Interviewer: The target is Protein yippee-like: MGFRYTEYLDGQVYRCKKCGQHLTTHDDLMSKSFKGAMGTAYLFKKVVNIQEHEVVEKEMTTGKHLVCDITCGECTTTLGWKYIKAFEKQEKYKEDKYILEKYFMTAPRLSQQRFV

The starting nanobody, numbered sequentially along its chain, is: EVQLVESGGGLVQPGGSLRLSCAASGFLGRFFWESWVRQAPGKGLEWIGRIFPSGGTEYNPSLKSLVTISRDNSKNTLYLQMNSLRAEDTATYYCAREELDPTERFDIWGQGTTVTVSS

This is the structural model for those sequences.
């Protein structure tokens, strides 16, 4: 076990709803067109300050995948999953990418005004 | 109906302390990001800080040493403790519920409670 630290993100940051932990940025958003157990989910290139759990095989509507669940590194709440492997050729763009379910995270404000 | 009601404002001497309350009804505050915001006469809104469902807090860096936010979940009430008050802390103080998509947008506001710091 190395040093414990929290990565601080700048810009338009998505944060854990439970504790406000920094998770990812809008620049890393790939798609808003996914679904998880609690509804709409977003696909991201990179997510930080998380815990990755064991890799499991899942049969999805888009074919077989290897995934691992991810939880918030600070408060341990469920966040989504990471795609490890996609067995269908057309789904390989997901590999090494992260799903955060909208239910578990907050979205950044995209305008310049912070208090409306 | 969803409501936030601030109380506890009034006249206080410089150097004094004051605790403001914000009672929520129609929703449970422990499931939301809740903030305190203030507006000095003739000035814009200034965000003071927020409390998360976890109980953790986050503060405006310029005010961090002067304020403490807490919540009593059994009373569904948010608090702002202010210490070492100065004349520039004279303002109307609001509690607000933060929308979670996007954040930093407030969908429910209280009517405000006025704090006057004067000798």
């Amino acid at each position: 076990m190395g040093f414990r630290y929290t990565e601080y993100l700048d810009g338009q940051v998505y944060r854990c709803k439970k504790c406000g932990q920094h998770l990812t940025t809008h620049d890393d958003l790939m798609s808003k067109s996914f679904k998880g157990a609690m509804g709409t989910a977003y696909l991201f290139k990179k997510v930080v300050n998380i815990q990755e759990h064991e890799v499991v095989e899942k049969e999805m509507t888009t074919g077989k995948h290897l995934v691992c669940d991810i939880t918030c590194g600070e408060c341990t709440t469920t966040l989504g999953w990471k795609y490890i492997k996609a067995f269908e050729k057309q789904e390989k763009y997901k590999e090494d990418k992260y799903i955060l379910e909208k239910y578990f995270m907050t979205a950044p404000r995209l305008s310049q005004q912070r208090f409306v | 109906e969803v409501q936030l009601v601030e109380s506890g404002g009034g006249l206080v001497q410089p150097g004094g302390s004051l605790r403001l309350s914000c009672a929520a009804s129609g929703f449970l505050g422990r499931f939301f990001w809740e903030s305190w915001v203030r507006q000095a006469p003739g000035k814009g809104l200034e965000w003071i800080g927020r409390i998360f469902p976890s109980g953790g807090t986050e503060y405006n860096p310029s005010l961090k040493s002067l304020v403490t936010i807490s919540r009593d979940n059994s009373k569904n009430t948010l608090y702002l403790q202010m210490n070492s008050l100065r004349a520039e802390d004279t303002a109307t103080y609001y509690c607000a519920r933060e929308e979670l998509d996007p954040t930093e947008r407030f969908d429910i506001w209280g009517q405000g409670t006025t704090v006057t710091v004067s000798s």

Designer: All structures and binding effects here are computed estimates, untested by experiment.

Interviewer: What happens in round one, with the binder edits serine 54 to glycine, arginine 105 to proline and phenylalanine 106 to glutamate?

Designer: Ser54 touches the target's Lys18 and Cys19, Arg105 sits near its like-charged Arg109, and Phe106 rests on its Phe115. The combination is predicted to be neutral, so the start remains the running best. The pose shifts, Gly54 keeps only a backbone hydrogen bond, and Glu106 leaves Phe115. New contacts, including a salt bridge from binder Asp107 to Arg109, may compensate.

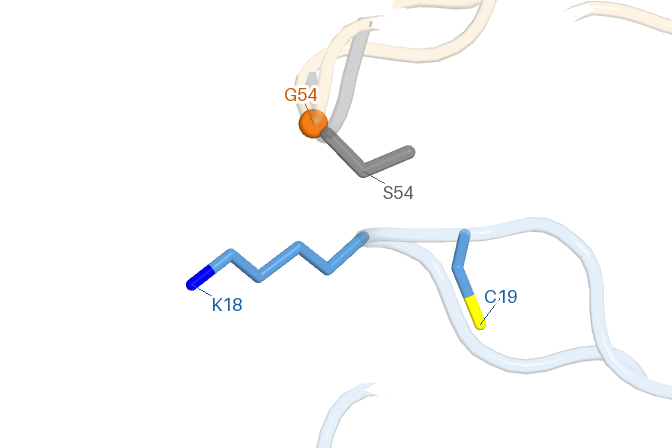
Serine 54 to glycine near target Lys18 and Cys19, with the old side chain gray, the new orange and the target blue. In every panel, a dashed line is a polar contact in that particular model; the text counts only contacts that most of the models share.

Interviewer: And tryptophan 33 to isoleucine?

Designer: Trp33, in CDR1, lies against target Arg15, Gly20 and Thr106 and hydrogen-bonds to the backbone of Lys17. The variant ranks far lower, with no reliable pose. Isoleucine offers neither the broad ring nor its hydrogen-bond donor, which probably explains the loss.

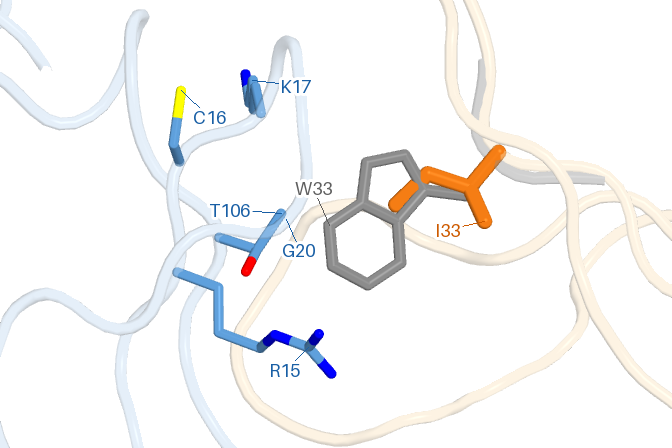
Tryptophan 33 to isoleucine, overlaid near target Arg15, Lys17 and Gly20.

Interviewer: What about phenylalanine 32 to tyrosine, proline 102 to glutamate and glutamate 104 to aspartate?

Designer: Phe32 has no consistent contact, while in CDR3 Pro102 leans on target Arg109 and Glu104 grazes it. The modelled interface improves, making this the running best. Glu102 adds a salt bridge to Arg109, and binder Asp101 switches its bridge from target Lys102 to Lys17. Charge pairing plausibly helps, though no edit is isolated.

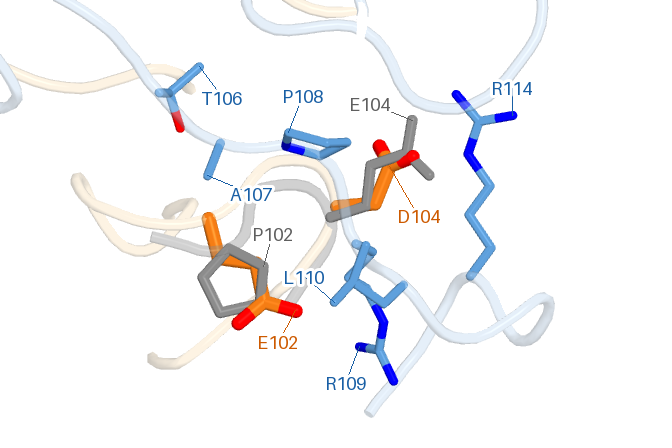
Proline 102 to glutamate and glutamate 104 to aspartate near target Ala107 and Arg109.

Interviewer: How about tryptophan 33 to isoleucine, serine 54 to phenylalanine and aspartate 104 to glutamate?

Designer: Trp33 contacts target Arg15, Lys17 and Gly20, Ser54 meets Lys18 and Cys19, and Asp104 brushes Arg109. The modelled interaction gets much weaker, and the binder cannot be placed confidently. The isoleucine alone was enough for that, so the other edits are hard to judge.

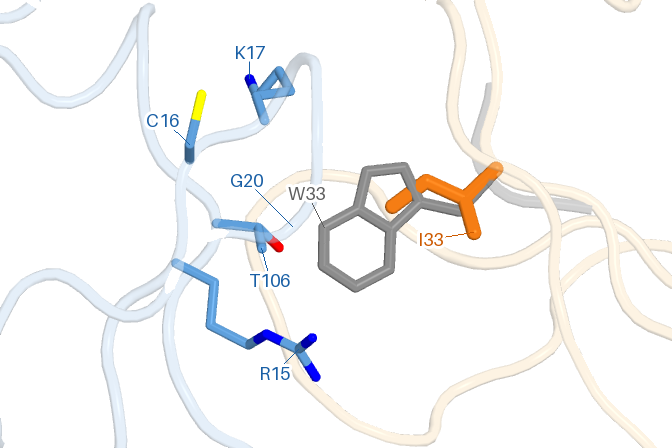
Tryptophan 33 to isoleucine, overlaid beside target Arg15, Lys17 and Thr106.

Interviewer: What comes of tryptophan 33 to isoleucine, phenylalanine 52 to arginine and leucine 100 to phenylalanine?

Designer: Trp33 sits as before, Phe52 covers target Cys19 and Gly20, and Leu100's backbone bonds to target Thr106. This set is predicted to be strongly deleterious. No dependable pose emerges, and losing Trp33 is again a likely cause.

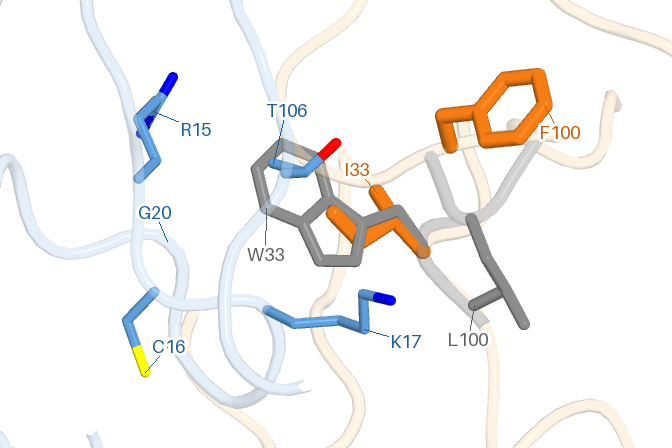
Leucine 100 to phenylalanine and tryptophan 33 to isoleucine, overlaid near target Lys17 and Thr106.

Interviewer: And tryptophan 33 to serine, proline 53 to glutamine and serine 54 to tyrosine?

Designer: Beside Trp33's patch, CDR2's Pro53 and Ser54 both touch target Lys18. The design ranks much lower and has no trustworthy pose. Serine presumably leaves the tryptophan's space unfilled, although the CDR2 edits could contribute.

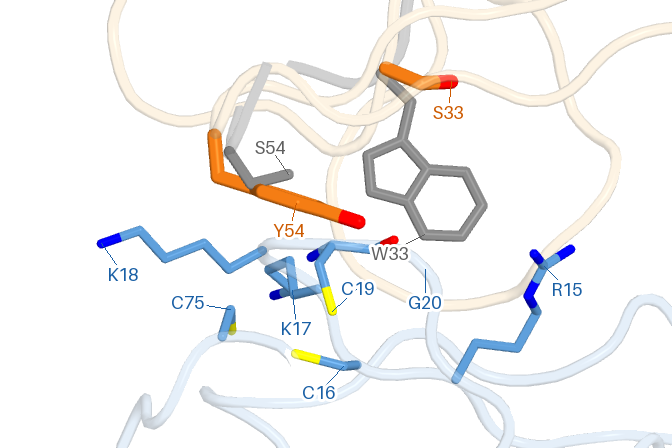
Serine 54 to tyrosine and tryptophan 33 to serine, overlaid near target Arg15 through Gly20.

Interviewer: What about glutamate 99 to aspartate with threonine 103 to arginine?

Designer: Glu99 has no lasting contact, and Thr103 hydrogen-bonds to the backbone of target Ala107. The pair ranks far higher and becomes the running best. Yet Asp99 only grazes target Arg109, and Arg103 only grazes Ala107. Binder Trp47 and Arg50 gain target Gln113, while CDR3 loses backbone bonds. These contacts don't readily explain so large a gain.

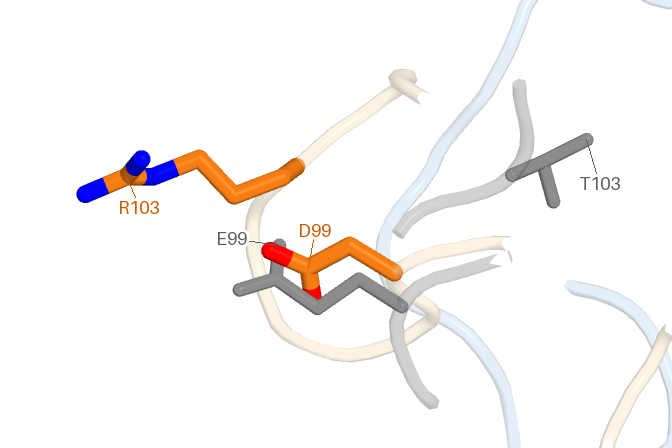
Threonine 103 to arginine and glutamate 99 to aspartate, with no target residue close enough to draw.

Interviewer: How do tryptophan 33 to aspartate and proline 53 to glutamate fare?

Designer: Trp33 now touches target Arg15, Lys17, Gly20, Thr106 and Arg109, and Pro53 rests on Lys18. The edits are predicted to destabilize the complex greatly, leaving its pose uncertain. Despite the basic neighbors, negative charge apparently cannot replace the fit of these rings.

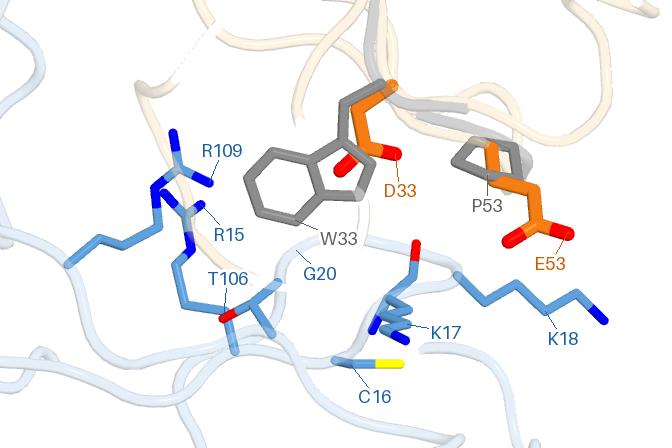
Tryptophan 33 to aspartate and proline 53 to glutamate, overlaid near target Arg15, Lys17 and Lys18.

Interviewer: And arginine 103 to tryptophan?

Designer: Arg103 makes just a glancing contact with target Ala107. The modelled interaction gets stronger, and this becomes the running best. Trp103 spreads over the target's Arg15, Thr106, Ala107 and Pro108, hydrogen-bonds to its Val13 backbone, and makes backbone bonds to Thr106 and Ala107. Binder Leu100 and Asp101 gain backbone bonds too, though the Gln113 contacts go. The large ring probably anchors CDR3 along this stretch.

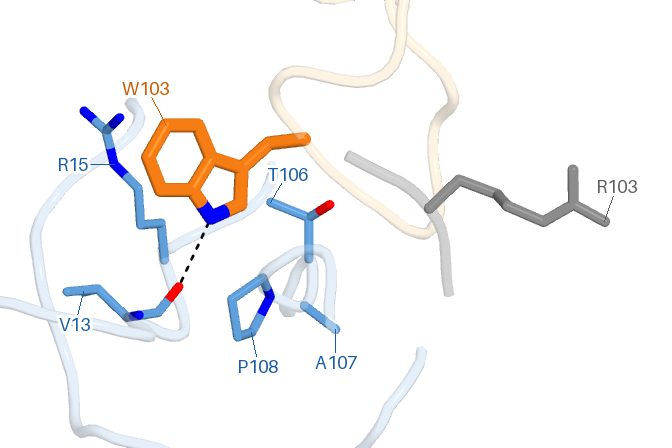
Arginine 103 to tryptophan among target Val13, Arg15, Thr106, Ala107 and Pro108.

Interviewer: What follows from tryptophan 33 to aspartate with aspartate 101 to tryptophan?

Designer: Trp33 covers its patch around target Lys17, while Asp101 forms a salt bridge with that lysine and backbone bonds with Thr106 and Ala107. The modelled interface deteriorates sharply. In a different pose, Asp33 meets target His26 and Lys32, and Trp101 meets Gln12 and Pro108 through Leu110. These contacts seem a poor exchange for the original anchors.

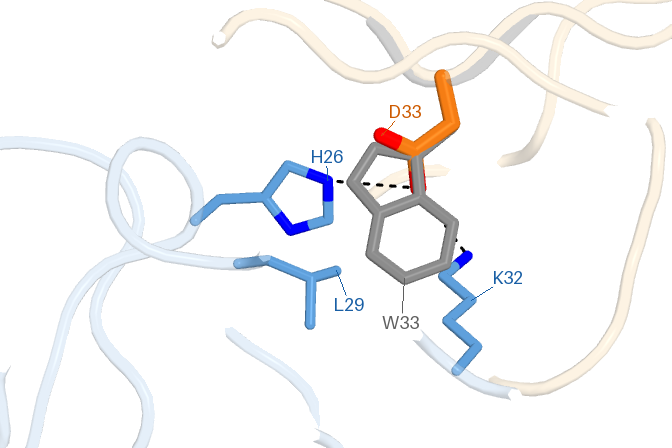
Tryptophan 33 to aspartate with target His26, Leu29 and Lys32.

Interviewer: And glutamate 58 to tyrosine?

Designer: Glu58, in CDR2, forms a salt bridge with target Arg15. This single edit is predicted to be highly deleterious, and no convincing pose remains. Neutral tyrosine cannot supply the charge, which may also be needed to offset binder Arg50 sitting close to Arg15.

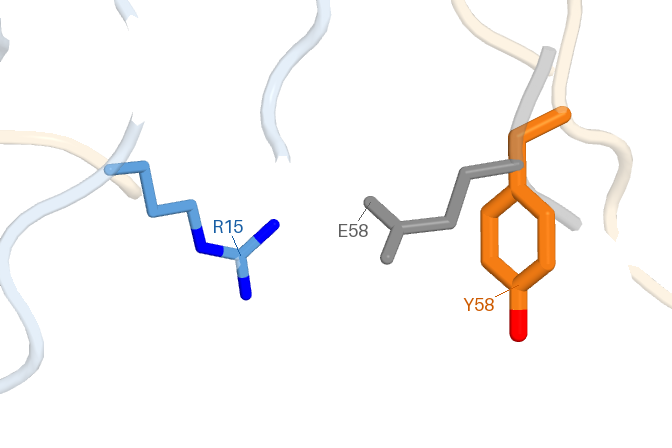
Glutamate 58 to tyrosine beside target Arg15.

Interviewer: What about glutamate 102 to alanine with tryptophan 103 to tyrosine?

Designer: Glu102 contacts target Thr106 and Arg109, and Trp103 spans the surface between Val13 and Pro108. The variant ranks lower. The pose shifts, Ala102 only skims the target, Tyr103 finds no stable contact, and neighboring backbone bonds disappear. Tyrosine may be too small to stand in for tryptophan, but the alanine could share the blame.

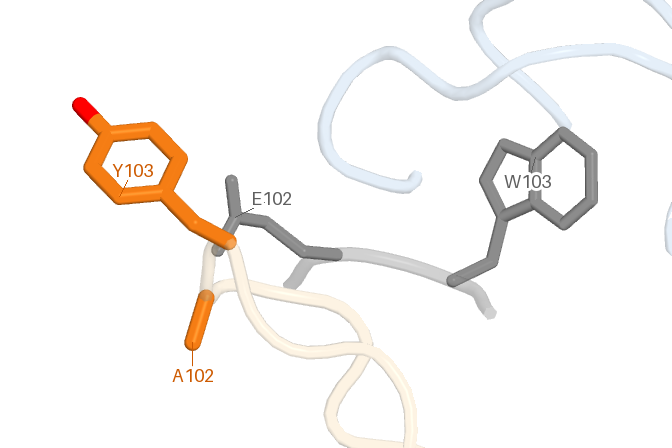
Tryptophan 103 to tyrosine and glutamate 102 to alanine, with no target residue close enough to draw.

Interviewer: How does phenylalanine 52 to leucine do?

Designer: Phe52 lies over target Cys19 and Gly20. With leucine, the modelled interaction gets far weaker. Leu52 scarcely reaches that loop, and binder Ser54 loses part of its hold on target Lys18. Glycine leaves its backbone exposed, which likely suits a flat ring better than a branched chain.

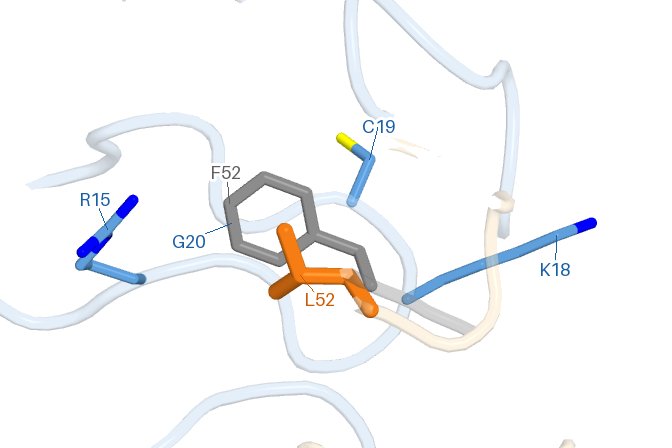
Phenylalanine 52 to leucine near target Lys18, Cys19 and Gly20.

Interviewer: And proline 53 to glycine?

Designer: Pro53 sits against target Lys18. The modelled interface deteriorates severely. Gly53 gains a backbone bond to Lys18, but binder Ser54 and Leu100 lose hydrogen bonds. Proline's ring probably supplies both packing and a stiffness that holds CDR2 in shape.

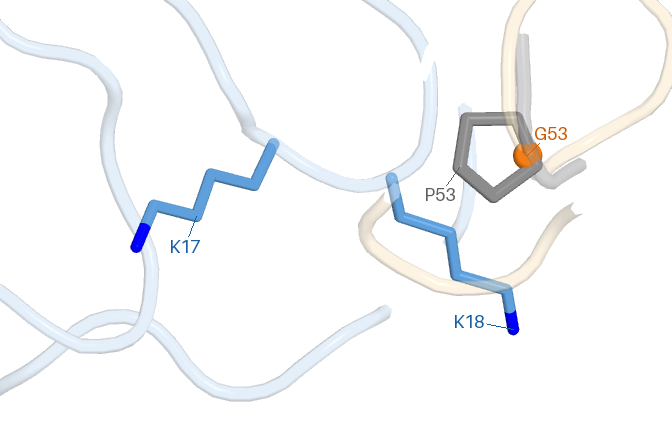
Proline 53 to glycine beside target Lys17 and Lys18.

Interviewer: What happens with leucine 100 to phenylalanine and tryptophan 103 to aspartate?

Designer: Leu100's backbone bonds to target Thr106, and Trp103 covers Arg15 and Thr106 through Pro108. Together the edits are predicted to destabilize the complex. Phe100 settles against target Lys17 and Thr106 and Asp103 against Arg109, but binder Asp101 loses its salt bridge and backbone bonds. Removing the tryptophan is a plausible cause, though not isolated here.

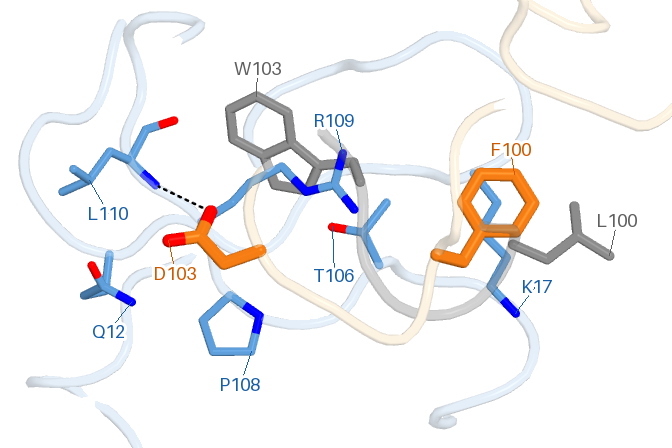
Tryptophan 103 to aspartate and leucine 100 to phenylalanine near target Lys17, Thr106 and Arg109.

Interviewer: How about serine 54 to arginine, glutamate 58 to histidine and aspartate 104 to asparagine?

Designer: Ser54 touches target Lys18 and Cys19, Glu58 pairs with Arg15, and Asp104's backbone bonds to Arg109. This round's variant ranks far lower, without a reliable pose. Removing acids and adding an arginine probably suits this basic surface badly, consistent with the earlier edit at 58.

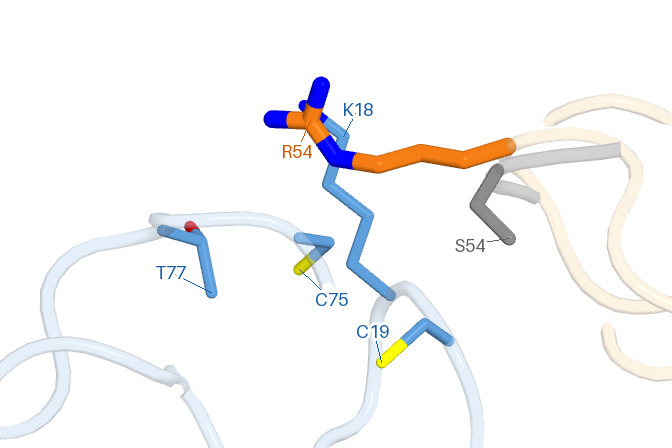
Serine 54 to arginine, overlaid near target Lys18, Cys19, Cys75 and Thr77.

Interviewer: And phenylalanine 52 to arginine with glutamate 58 to lysine?

Designer: Phe52 covers target Cys19 and Gly20, and Glu58 bridges to Arg15. The pair is predicted to be strongly deleterious, and the binder's placement is unresolved. Both positions are sensitive individually, and positive charges near Arg15 likely add repulsion.

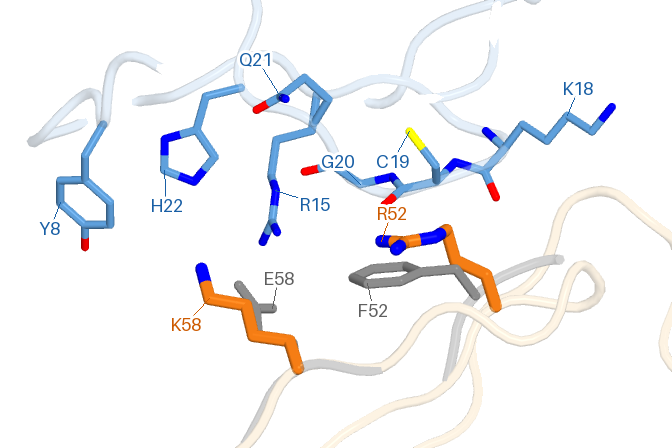
Phenylalanine 52 to arginine and glutamate 58 to lysine, overlaid near target Arg15, Cys19 and Gly20.

Interviewer: Which design is best overall?

Designer: The one from round nine, which ranks far higher than the start: EVQLVESGGGLVQPGGSLRLSCAASGFLGRFYWESWVRQAPGKGLEWIGRIFPSGGTEYNPSLKSLVTISRDNSKNTLYLQMNSLRAEDTATYYCAREDLDEWDRFDIWGQGTTVTVSS

It carries phenylalanine 32 to tyrosine, glutamate 99 to aspartate, proline 102 to glutamate, threonine 103 to tryptophan by way of arginine, and glutamate 104 to aspartate. Its interface is predicted with confidence.

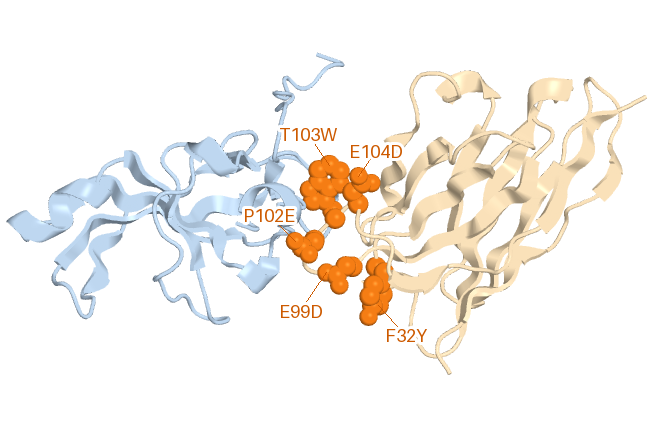
The whole final complex, with the target pale blue, the binder pale orange and side chains that differ from the start as orange spheres.

Interviewer: What does this target want from a binder?

Designer: The predictions favor broad rings against the target's Arg15 to Gly20 stretch: tryptophan at binder position 33 and phenylalanine at 52, supported by rigid Pro53 and by Glu58 pairing with Arg15. Single edits back each of these. Small, polar Ser54 also fits there, though its role is never isolated.

In CDR3, they favor tryptophan at 103, with neighboring backbone bonds to target Thr106 and Ala107. Acids at binder positions 101 and 102, facing target Lys17 and Arg109, look useful, but that evidence comes from combined edits. The predictions argue against shrinking the aromatic anchors, loosening Pro53, or replacing Glu58 with a neutral or positive side chain.